Biochemist: The target is Peroxin-14 from Trypanosoma: GAMAWPEESEKRKRVSSAVQFLHDSRVKITPAANKIQFLKSKGLTTEEVCEAFEKAGQTIPLDEIKKIMN

The starting binder is an antibody Fv, numbered sequentially along each chain: VH: QVQLVESGGGLVKPGGSLRLSCAASGFTLGDAFMSWVRQAPGKGLEWVGRINPKALGGTTDYAAPVKGRFTFSRDDSKNTLYLQMSSLKTEDTALYYCTTAEFNFGEYADFFEYWGQGTLVTVSS VL: DIQMTQSPSSLSASVGDRVTITCRASQSIGSDLNWYQQKPGKAPKFLIYAASSLAGGVPSRFRGSGSGTDFTLTISSLQPEDFATYYCQQDDGSSSTFGQGTKVEIK

In silico complex, binder last:
């Protein structure tokens, strides 16, 4: 297989960090809107935020994510 | 690089008040999870409380022994966290550390926690 | 409040030994457990979070395991710089409790 592009490696790091953030006990008790805003402030894209919530096993309506990211 | 420097400790009588400072550099304090942890001389670590990032509501939580007597606040312009202590008791004597958690969205490991060197509070008659 | 009990309170070991420290919670805490190392006169150093995840810069000889109420910190081959006191910490998002500590001494 081909080596991952540097941008793809950085995306994986951002998503992995976001998943760890979402699993933090302090963060888990925080409203979803605040979590999305925080991830936006850390430079994640809408796609990356959606992936993070999915990987964290936390169901958030896509419309809610898009509203805050826009 | 992340650095935390505590100050404001000293000798105070029971019933007195004292304000500790935790000056932060290398990150924006208001964006971080910040905690105070204390350690009495020759004893173990004891959690004092936490203040959450502004983006997560900026809420505070305190350990039962200090609730109602200790209050956290931030001054964003100075990138500094304060611990206001009142109604001090001899059992509050300890080295007070501030700590921060950093979720690294960059090059290195995903999660770090940094500690200052502490500031000593002695509550004695 | 959740109580965290560490065992043993202290132990003596030689360089190269496998060292095991346990931490028991008074009720289930899932995987919300951290481990710290503290040397005399120094601030604590963050080692393990979420029961088993290694913090940045921590050597791979450190391993955390367990969930629920019973947790273990293992040092696979003790090094001279590992003589220290170790603390577990539970953190449920609103409060936190440390164990009383385990002192690891050179034999």
């Amino acid at each position: 297989g081909a080596m991952a592009w540097p941008e793809e490696s950085e995306k994986r790091k951002r998503v992995s960090s976001a998943v760890q953030f979402l699993h933090d006990s302090r963060v888990k008790i925080t409203p979803a809107a605040n979590k999305i805003q925080f991830l936006k402030s850390k430079g994640l894209t809408t796609e990356e935020v959606c992936e993070a919530f999915e990987k964290a096993g936390q169901t958030i309506p896509l419309d809610e994510i898009k509203k805050i990211m826009n | 690089q992340v650095q935390l420097v505590e100050s404001g400790g000293g000798l105070v009588k029971p019933g007195g008040s004292l304000r500790l400072s935790c000056a932060a550099s290398g990150f924006t304090l208001g964006d971080a999870f910040m905690s105070w942890v204390r350690q009495a001389p020759g004893k173990g670590l004891e959690w004092v409380g936490r203040i959450n990032p502004k983006a997560l509501g900026g809420t505070t939580d305190y350990a039962a022994p200090v609730k109602g007597r200790f209050t956290f606040s931030r001054d964003d312009s100075k990138n500094t966290l304060y611990l206001q202590m009142s109604s001090l008791k001899t059992e509050d004597t300890a080295l007070y550390y501030c700590t921060t958690a950093e979720f690294n969205f960059g090059e290195y490991a995903d999660f770090f926690e940094y500690w200052g060197q502490g500031t000593l509070v002695t509550v004695s008659s | 409040d959740i109580q965290m009990t560490q065992s043993p309170s202290s132990l003596s070991a030689s360089v190269g030994d496998r060292v095991t420290i346990t931490c028991r919670a008074s009720q289930s805490i899932g995987s919300d457990l951290n481990w710290y190392q503290q040397k005399p006169g120094k601030a604590p150093k963050f080692l393990i979070y979420a029961a088993s995840s290694l913090a940045g810069g921590v050597p791979s000889r450190f391993r955390g395991s367990g969930s629920g109420t019973d947790f273990t910190l293992t040092i696979s081959s003790l090094q001279p710089e590992d003589f220290a006191t170790y603390y577990c910490q539970q953190d449920d998002g609103s409060s936190s409790t440390f164990g009383q500590g385990t002192k690891v001494e050179i034999k």

Structural biologist: Everything we say about binding, structures and outcomes alike, comes from computation rather than measurement.

Biochemist: With H: and L: marking the heavy and light chains, and target residues unprefixed, would H:N104L + L:A50Y be a step backward?

Structural biologist: No, a predicted step forward, and this variant becomes the current lead. In CDR-L2, L:A50 has no lasting contact, whereas the tyrosine lies against Q20 and D24 and hydrogen-bonds to D24. In CDR-H3, H:104 keeps its backbone hydrogen bond to S17. Meanwhile H:P53 meets F38, and L:D32 replaces L:D91 in bonding to S25. The tyrosine is the more visible change, but the edits come together, so neither can claim the credit.

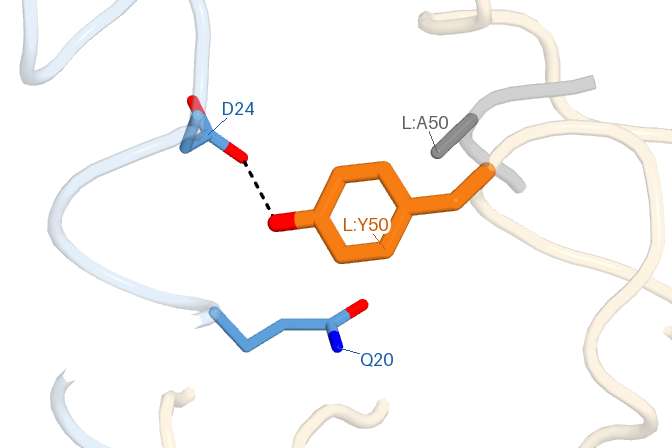
L:A50Y beside Q20 and D24, with the old side chain gray, the new one orange and target residues blue. These views use one predicted model apiece and draw its polar contacts as dashes; the text follows the consensus of the predictions, so the two can differ.

Biochemist: Can you tell me whether L:G93S improves or worsens binding?

Structural biologist: It worsens predicted binding, so the glycine stays. This CDR-L3 residue only brushes S25, R26 and I29, while serine rests against I29. The variant even gains a salt bridge from L:D91 to R26 and backbone hydrogen bonds to S25 and N34, so the contacts don't explain the decline.

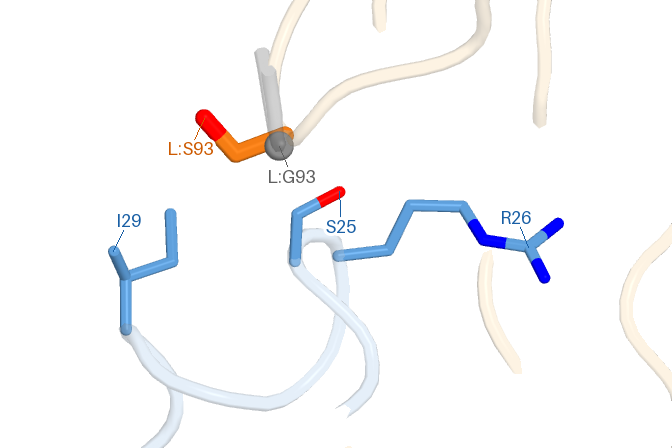
L:G93S with the target's S25, R26 and I29.

Biochemist: What's the effect of H:F103Y?

Structural biologist: Negative, as predicted, so we leave it behind. In CDR-H3, H:F103 nestles against F21, D24 and V27. Tyrosine adds a hydrogen bond to D24 and reaches Q20 but lets go of V27. H:D110 and L:Y50 lose Q20, and H:F111 loses R26, although H:E102 gains a salt bridge to K42. I infer that accommodating the hydroxyl pulls the ring off a partly hydrophobic seat.

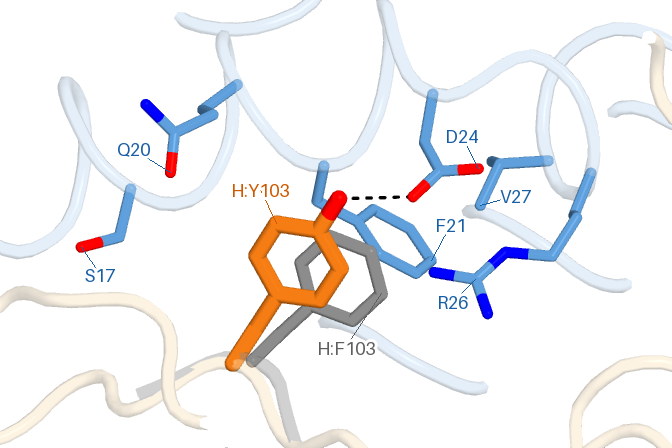
H:F103Y among the target's Q20, F21, D24 and V27.

Biochemist: Would H:L56G + H:G106S set the binder back?

Structural biologist: Yes, predicted binding worsens sharply, and the variant can't be placed reliably on the target. In the current lead, which stays, H:L56 of CDR-H2 covers F21, T30, N34 and F38, and H:G106 of CDR-H3 skims K13, R14 and S17. Stripping a leucine from two aromatic rings looks costly, but the serine may contribute too.

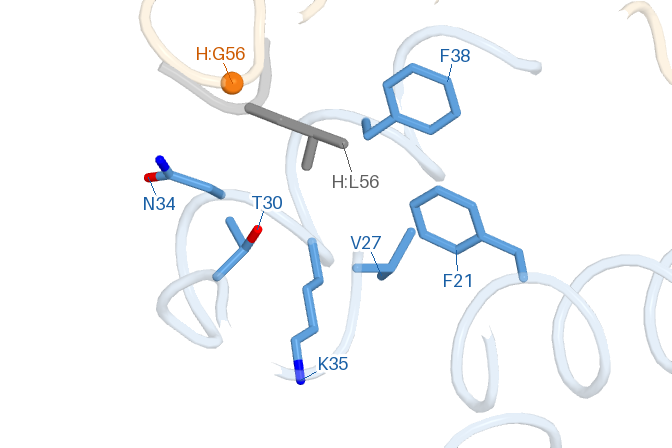
H:L56G near F21, T30, N34 and F38, with the variant laid onto the earlier design's pose.

Biochemist: Does L:Y49F improve or worsen binding?

Structural biologist: Neither; it looks neutral in the prediction, and the current lead is unchanged. This framework tyrosine only grazes Q20, and phenylalanine makes no consistent contact. The hydroxyl seems to matter little here.

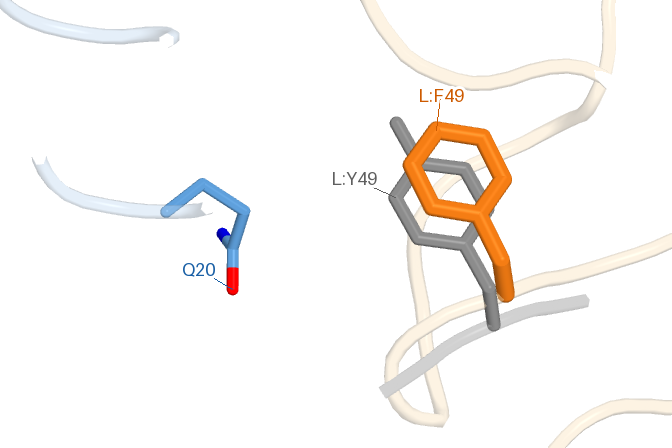
L:Y49F and the target's Q20.

Biochemist: And the effect of L:Y49F + L:Y50F?

Structural biologist: Negative, strongly so in the prediction, and both tyrosines stay. L:F49 now leans on Q20, but L:F50 gives up Q20 and D24, including the hydrogen bond, and settles against H23. H:F111 also loses R26. Since L:Y49F alone is neutral, suspicion falls on L:Y50F, at least in this pairing. Phenylalanine has no hydroxyl to offer the D24 carboxylate.

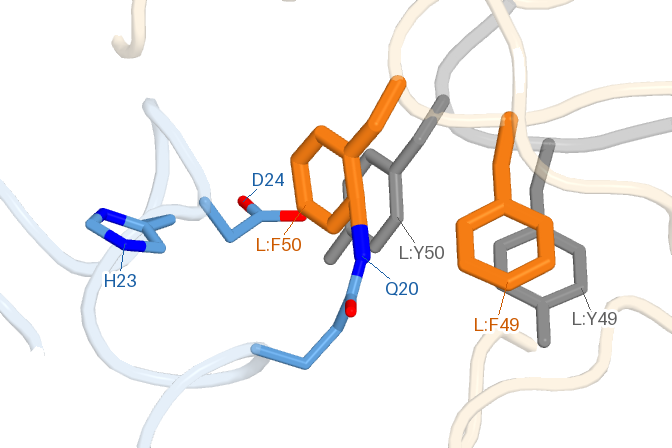
L:Y49F + L:Y50F with the target's Q20, H23 and D24.

Biochemist: Would H:G106N be a step backward?

Structural biologist: Yes, a large one in the prediction, so it is dropped. Like glycine, asparagine makes only glancing contact with K13 and S17. The changes lie elsewhere: H:P53 loses F38, H:D110 loses Q20 and H:F111 loses R26, while the light chain gains contacts with H23, S25 and K28. Perhaps CDR-H3 needs glycine's backbone freedom, which would also fit the variant carrying serine here.

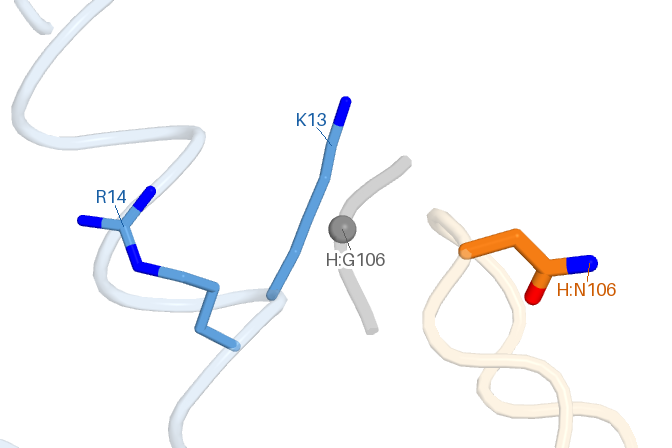
H:G106N near the target's K13 and R14.

Biochemist: Can you tell me whether H:F111Y + L:Y49N helps or hurts?

Structural biologist: Neither; predicted binding is about level, and we keep the current lead. In CDR-H3, H:111 still lies against R26, and its new hydroxyl hydrogen-bonds to it. L:N49 grazes Q20 as the tyrosine does. However, L:Y50 loses Q20 and D24, hydrogen bond included. Gain and loss may cancel, which suggests the bond to D24 isn't indispensable in every setting.

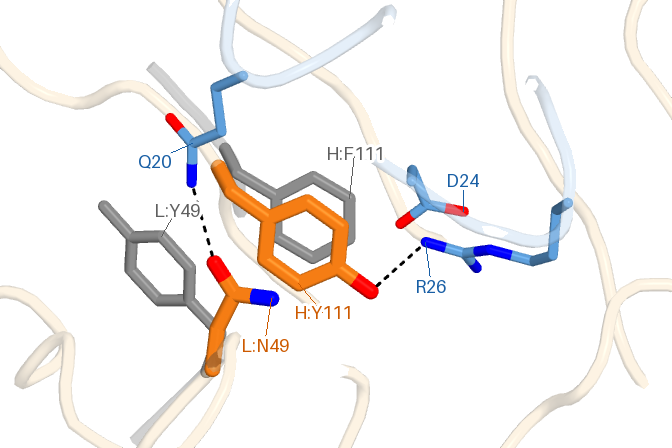
H:F111Y + L:Y49N with the target's Q20, D24 and R26.

Biochemist: What does H:A55L do to binding?

Structural biologist: Positive, by prediction, and this variant becomes the current lead. In CDR-H2, alanine already touches F38. Leucine keeps that contact, and its backbone now hydrogen-bonds to N34. The larger hydrophobic side chain probably covers the aromatic ring better and seats the loop so that the bond can form.

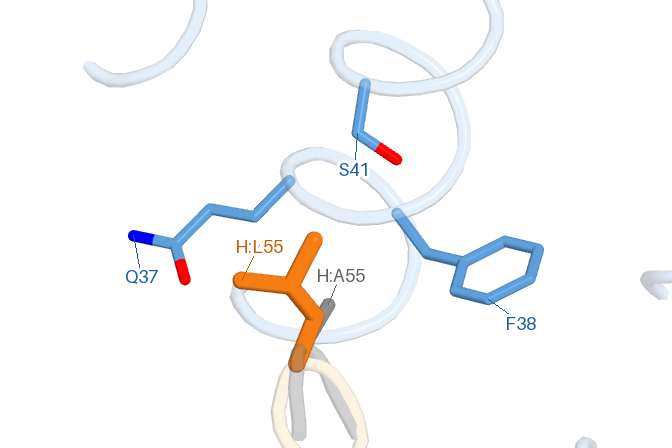
H:A55L beside the target's Q37, F38 and S41.

Biochemist: On that new background, would L:G93S be a step backward?

Structural biologist: Yes, predicted binding is much worse, so glycine remains. Serine again swaps light contact with S25, R26 and I29 for firmer contact with I29. This time H:F105 loses F21 and L:D91 loses R26, though H:E107 gains a backbone hydrogen bond to K13. A side chain here may nudge the binder out of register.

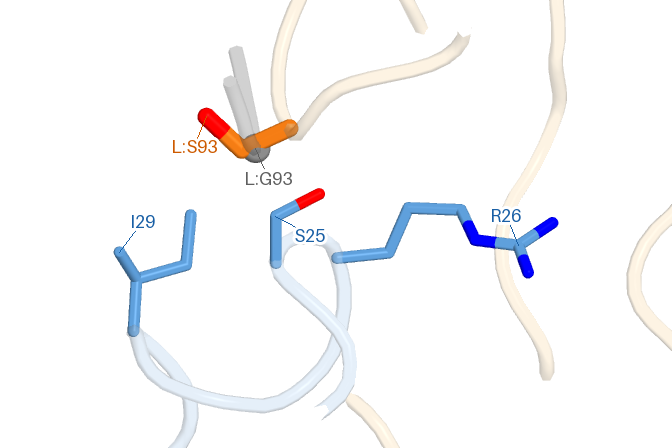
L:G93S on the updated binder, with S25, R26 and I29.

Biochemist: Does L:G93N improve or worsen binding?

Structural biologist: It worsens it greatly in the prediction, and isn't kept. Asparagine also presses against I29. New contacts appear with F21, K13 and K28, but H:L104 and H:D110 let go of S17, and L:D32 loses its hydrogen bond to S25. Taken with serine, this suggests that the position needs glycine's small size or flexibility.

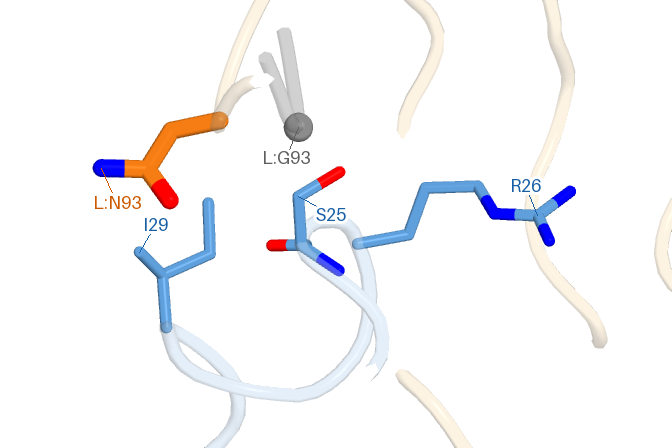
L:G93N with the target's S25, R26 and I29.

Biochemist: What's the effect of H:L56N?

Structural biologist: Negative, and severely so in the prediction; leucine stays. Its contacts with F21, T30, N34 and F38 give way to a complex too uncertain to interpret. Asparagine is close to leucine in size but polar, so I infer that this spot between aromatic rings needs hydrophobic bulk. That fits the earlier glycine variant too.

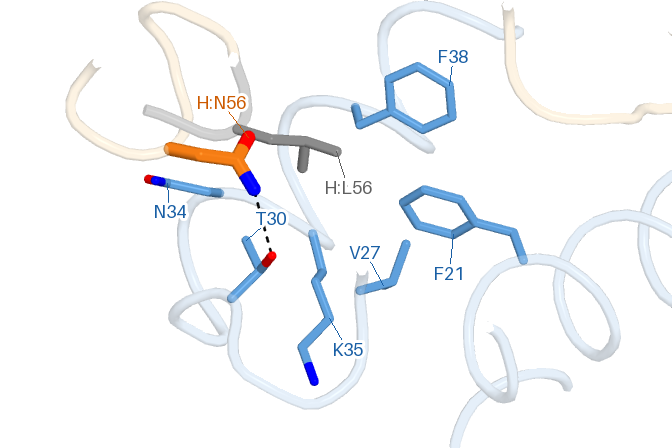
H:L56N among the target's F21, T30, N34 and F38.

Biochemist: Would H:F105V be a step backward?

Structural biologist: Yes, predicted binding falls a long way, so we keep phenylalanine. This CDR-H3 ring sits among S17, A18, F21, F38, L39, K42 and L44, a largely hydrophobic pocket between helices. Valine holds on to none of them and is presumably too short. H:F33 picks up F21 and L:Y49 bonds to Q20, but H:D110 loses S17, and H:R50 comes close to the similarly charged R26.

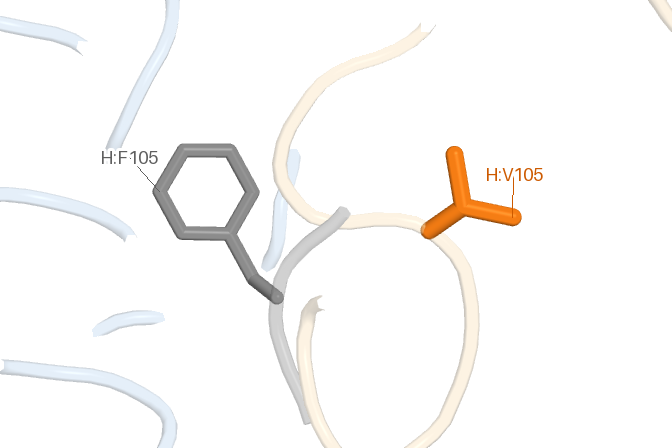
H:F105V, with the earlier binder laid onto the variant's pose.

Biochemist: Can you tell me whether H:F105L improves or worsens binding?

Structural biologist: It worsens predicted binding substantially, and the current lead stands. Leucine retains S17, K42 and L44 but misses A18, F21, F38 and L39. The hydrogen bonds from H:L104 to S17 and L:D32 to S25 also go. Hydrophobicity alone seems insufficient; the pocket apparently suits a broad, flat ring.

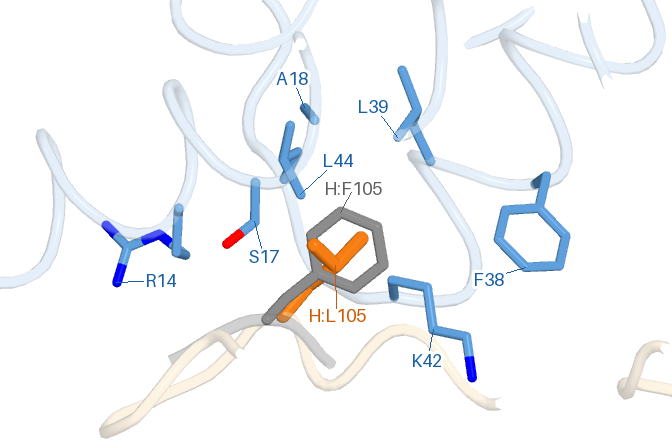
H:F105L with the target's S17, A18, F38, L39, K42 and L44.

Biochemist: And H:L55I + H:F103A?

Structural biologist: Negative, with a large predicted loss and no trustworthy binding arrangement, so neither edit is kept. In the current lead, H:L55 engages F38 and N34, and H:F103 covers F21, D24 and V27. Alanine removes that ring, while isoleucine branches nearer the backbone and could alter CDR-H2. This variant can't separate the two effects.

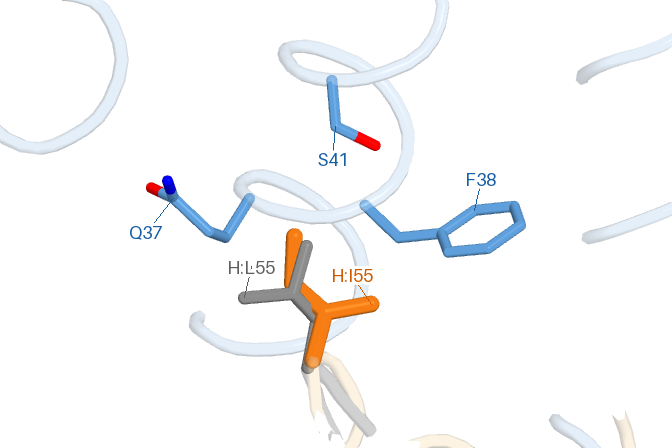
H:L55I beside the target's Q37, F38 and S41.

Biochemist: Would H:F105T set the binder back?

Structural biologist: Yes, far back in the prediction, so phenylalanine remains. Threonine, short and polar, keeps none of the ring's pocket contacts. Neighboring H:L104 moves against S17, A18 and K42 but loses its backbone bond to S17, and L:D32 loses its bond to S25. As with valine and leucine, the smaller residue appears unable to anchor the loop.

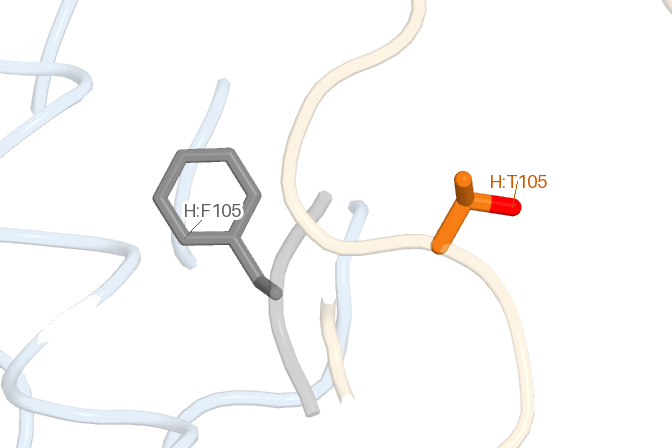
H:F105T, with the earlier binder laid onto the variant's pose.

Biochemist: Does H:N52R improve or worsen binding?

Structural biologist: It improves predicted binding, and this variant becomes the current lead. The CDR-H2 asparagine has no stable contact with the target. Arginine hydrogen-bonds to the backbone of R26 and lies along I29, while H:L56 gives up T30. Its length probably explains the gain: the tip can reach a backbone carbonyl while the chain meets a hydrophobic surface.

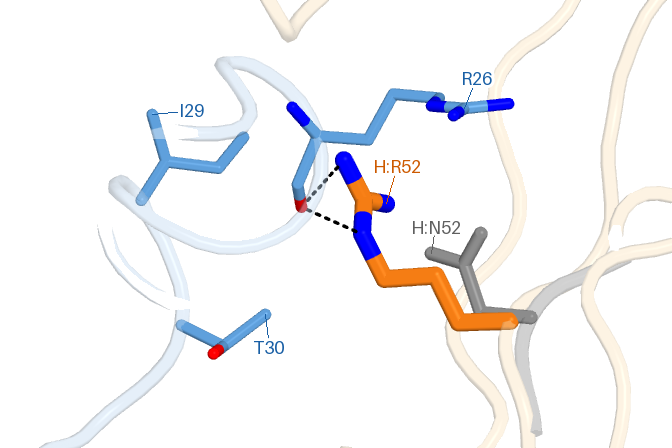
H:N52R with the target's R26, I29 and T30.

Biochemist: What's the effect of L:D32Y + L:D91Q?

Structural biologist: Negative, heavily so in the prediction, with no dependable placement on the target, and both aspartates stay. L:D32 of CDR-L1 hydrogen-bonds to the side chain and backbone of S25, despite sitting near the acidic D24. L:D91 of CDR-L3 rests against R26. Tyrosine may crowd S25, and glutamine removes a negative charge beside an arginine, but either edit could be responsible.

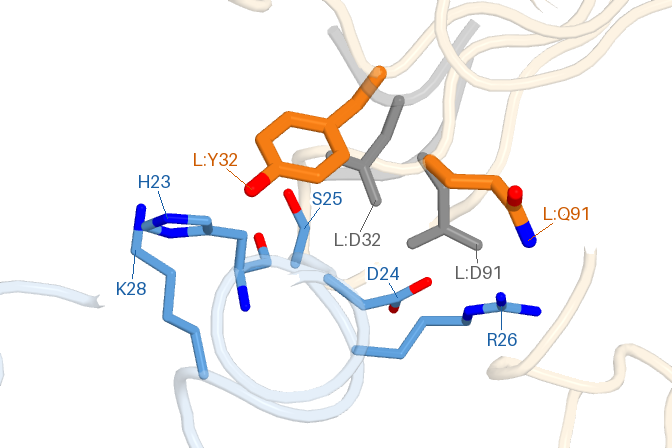
L:D32Y + L:D91Q near D24, S25 and R26, with the variant laid onto the earlier design's pose.

Biochemist: Which design comes out best overall?

Structural biologist: The one carrying H:N52R + H:A55L + H:N104L + L:A50Y. It is predicted to bind far better than the starting design, with a confidently modelled interface.

Its sequence is: VH: QVQLVESGGGLVKPGGSLRLSCAASGFTLGDAFMSWVRQAPGKGLEWVGRIRPKLLGGTTDYAAPVKGRFTFSRDDSKNTLYLQMSSLKTEDTALYYCTTAEFLFGEYADFFEYWGQGTLVTVSS VL: DIQMTQSPSSLSASVGDRVTITCRASQSIGSDLNWYQQKPGKAPKFLIYYASSLAGGVPSRFRGSGSGTDFTLTISSLQPEDFATYYCQQDDGSSSTFGQGTKVEIK

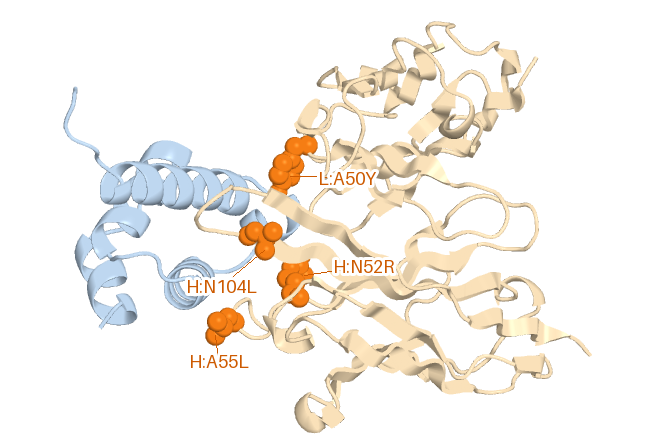
The whole final complex, with the target pale blue, the binder pale orange and side chains that differ from the start as orange spheres.

Biochemist: So what does this target want from a binder?

Structural biologist: The predictions favor hydrophobic cover for the surface around F21 and F38. That means phenylalanine at H:105 in the pocket, phenylalanine at H:103 against F21 and V27, and leucines at H:55 and H:56 over F38. Backbone hydrogen bonds from H:104 to S17 and H:55 to N34 accompany that core.

Around it, they favor well-placed polar groups: arginine at H:52 reaching the R26 backbone, and probably tyrosine at L:50 for D24, with aspartates retained at L:32 and L:91 beside S25 and R26. L:49 looks tolerant.

They argue against shrinking H:105, making H:56 polar, adding a hydroxyl at H:103, or replacing the glycines at H:106 and L:93. An extra hydrogen bond or salt bridge is no assurance of better predicted binding, especially when established contacts slip to make room for it.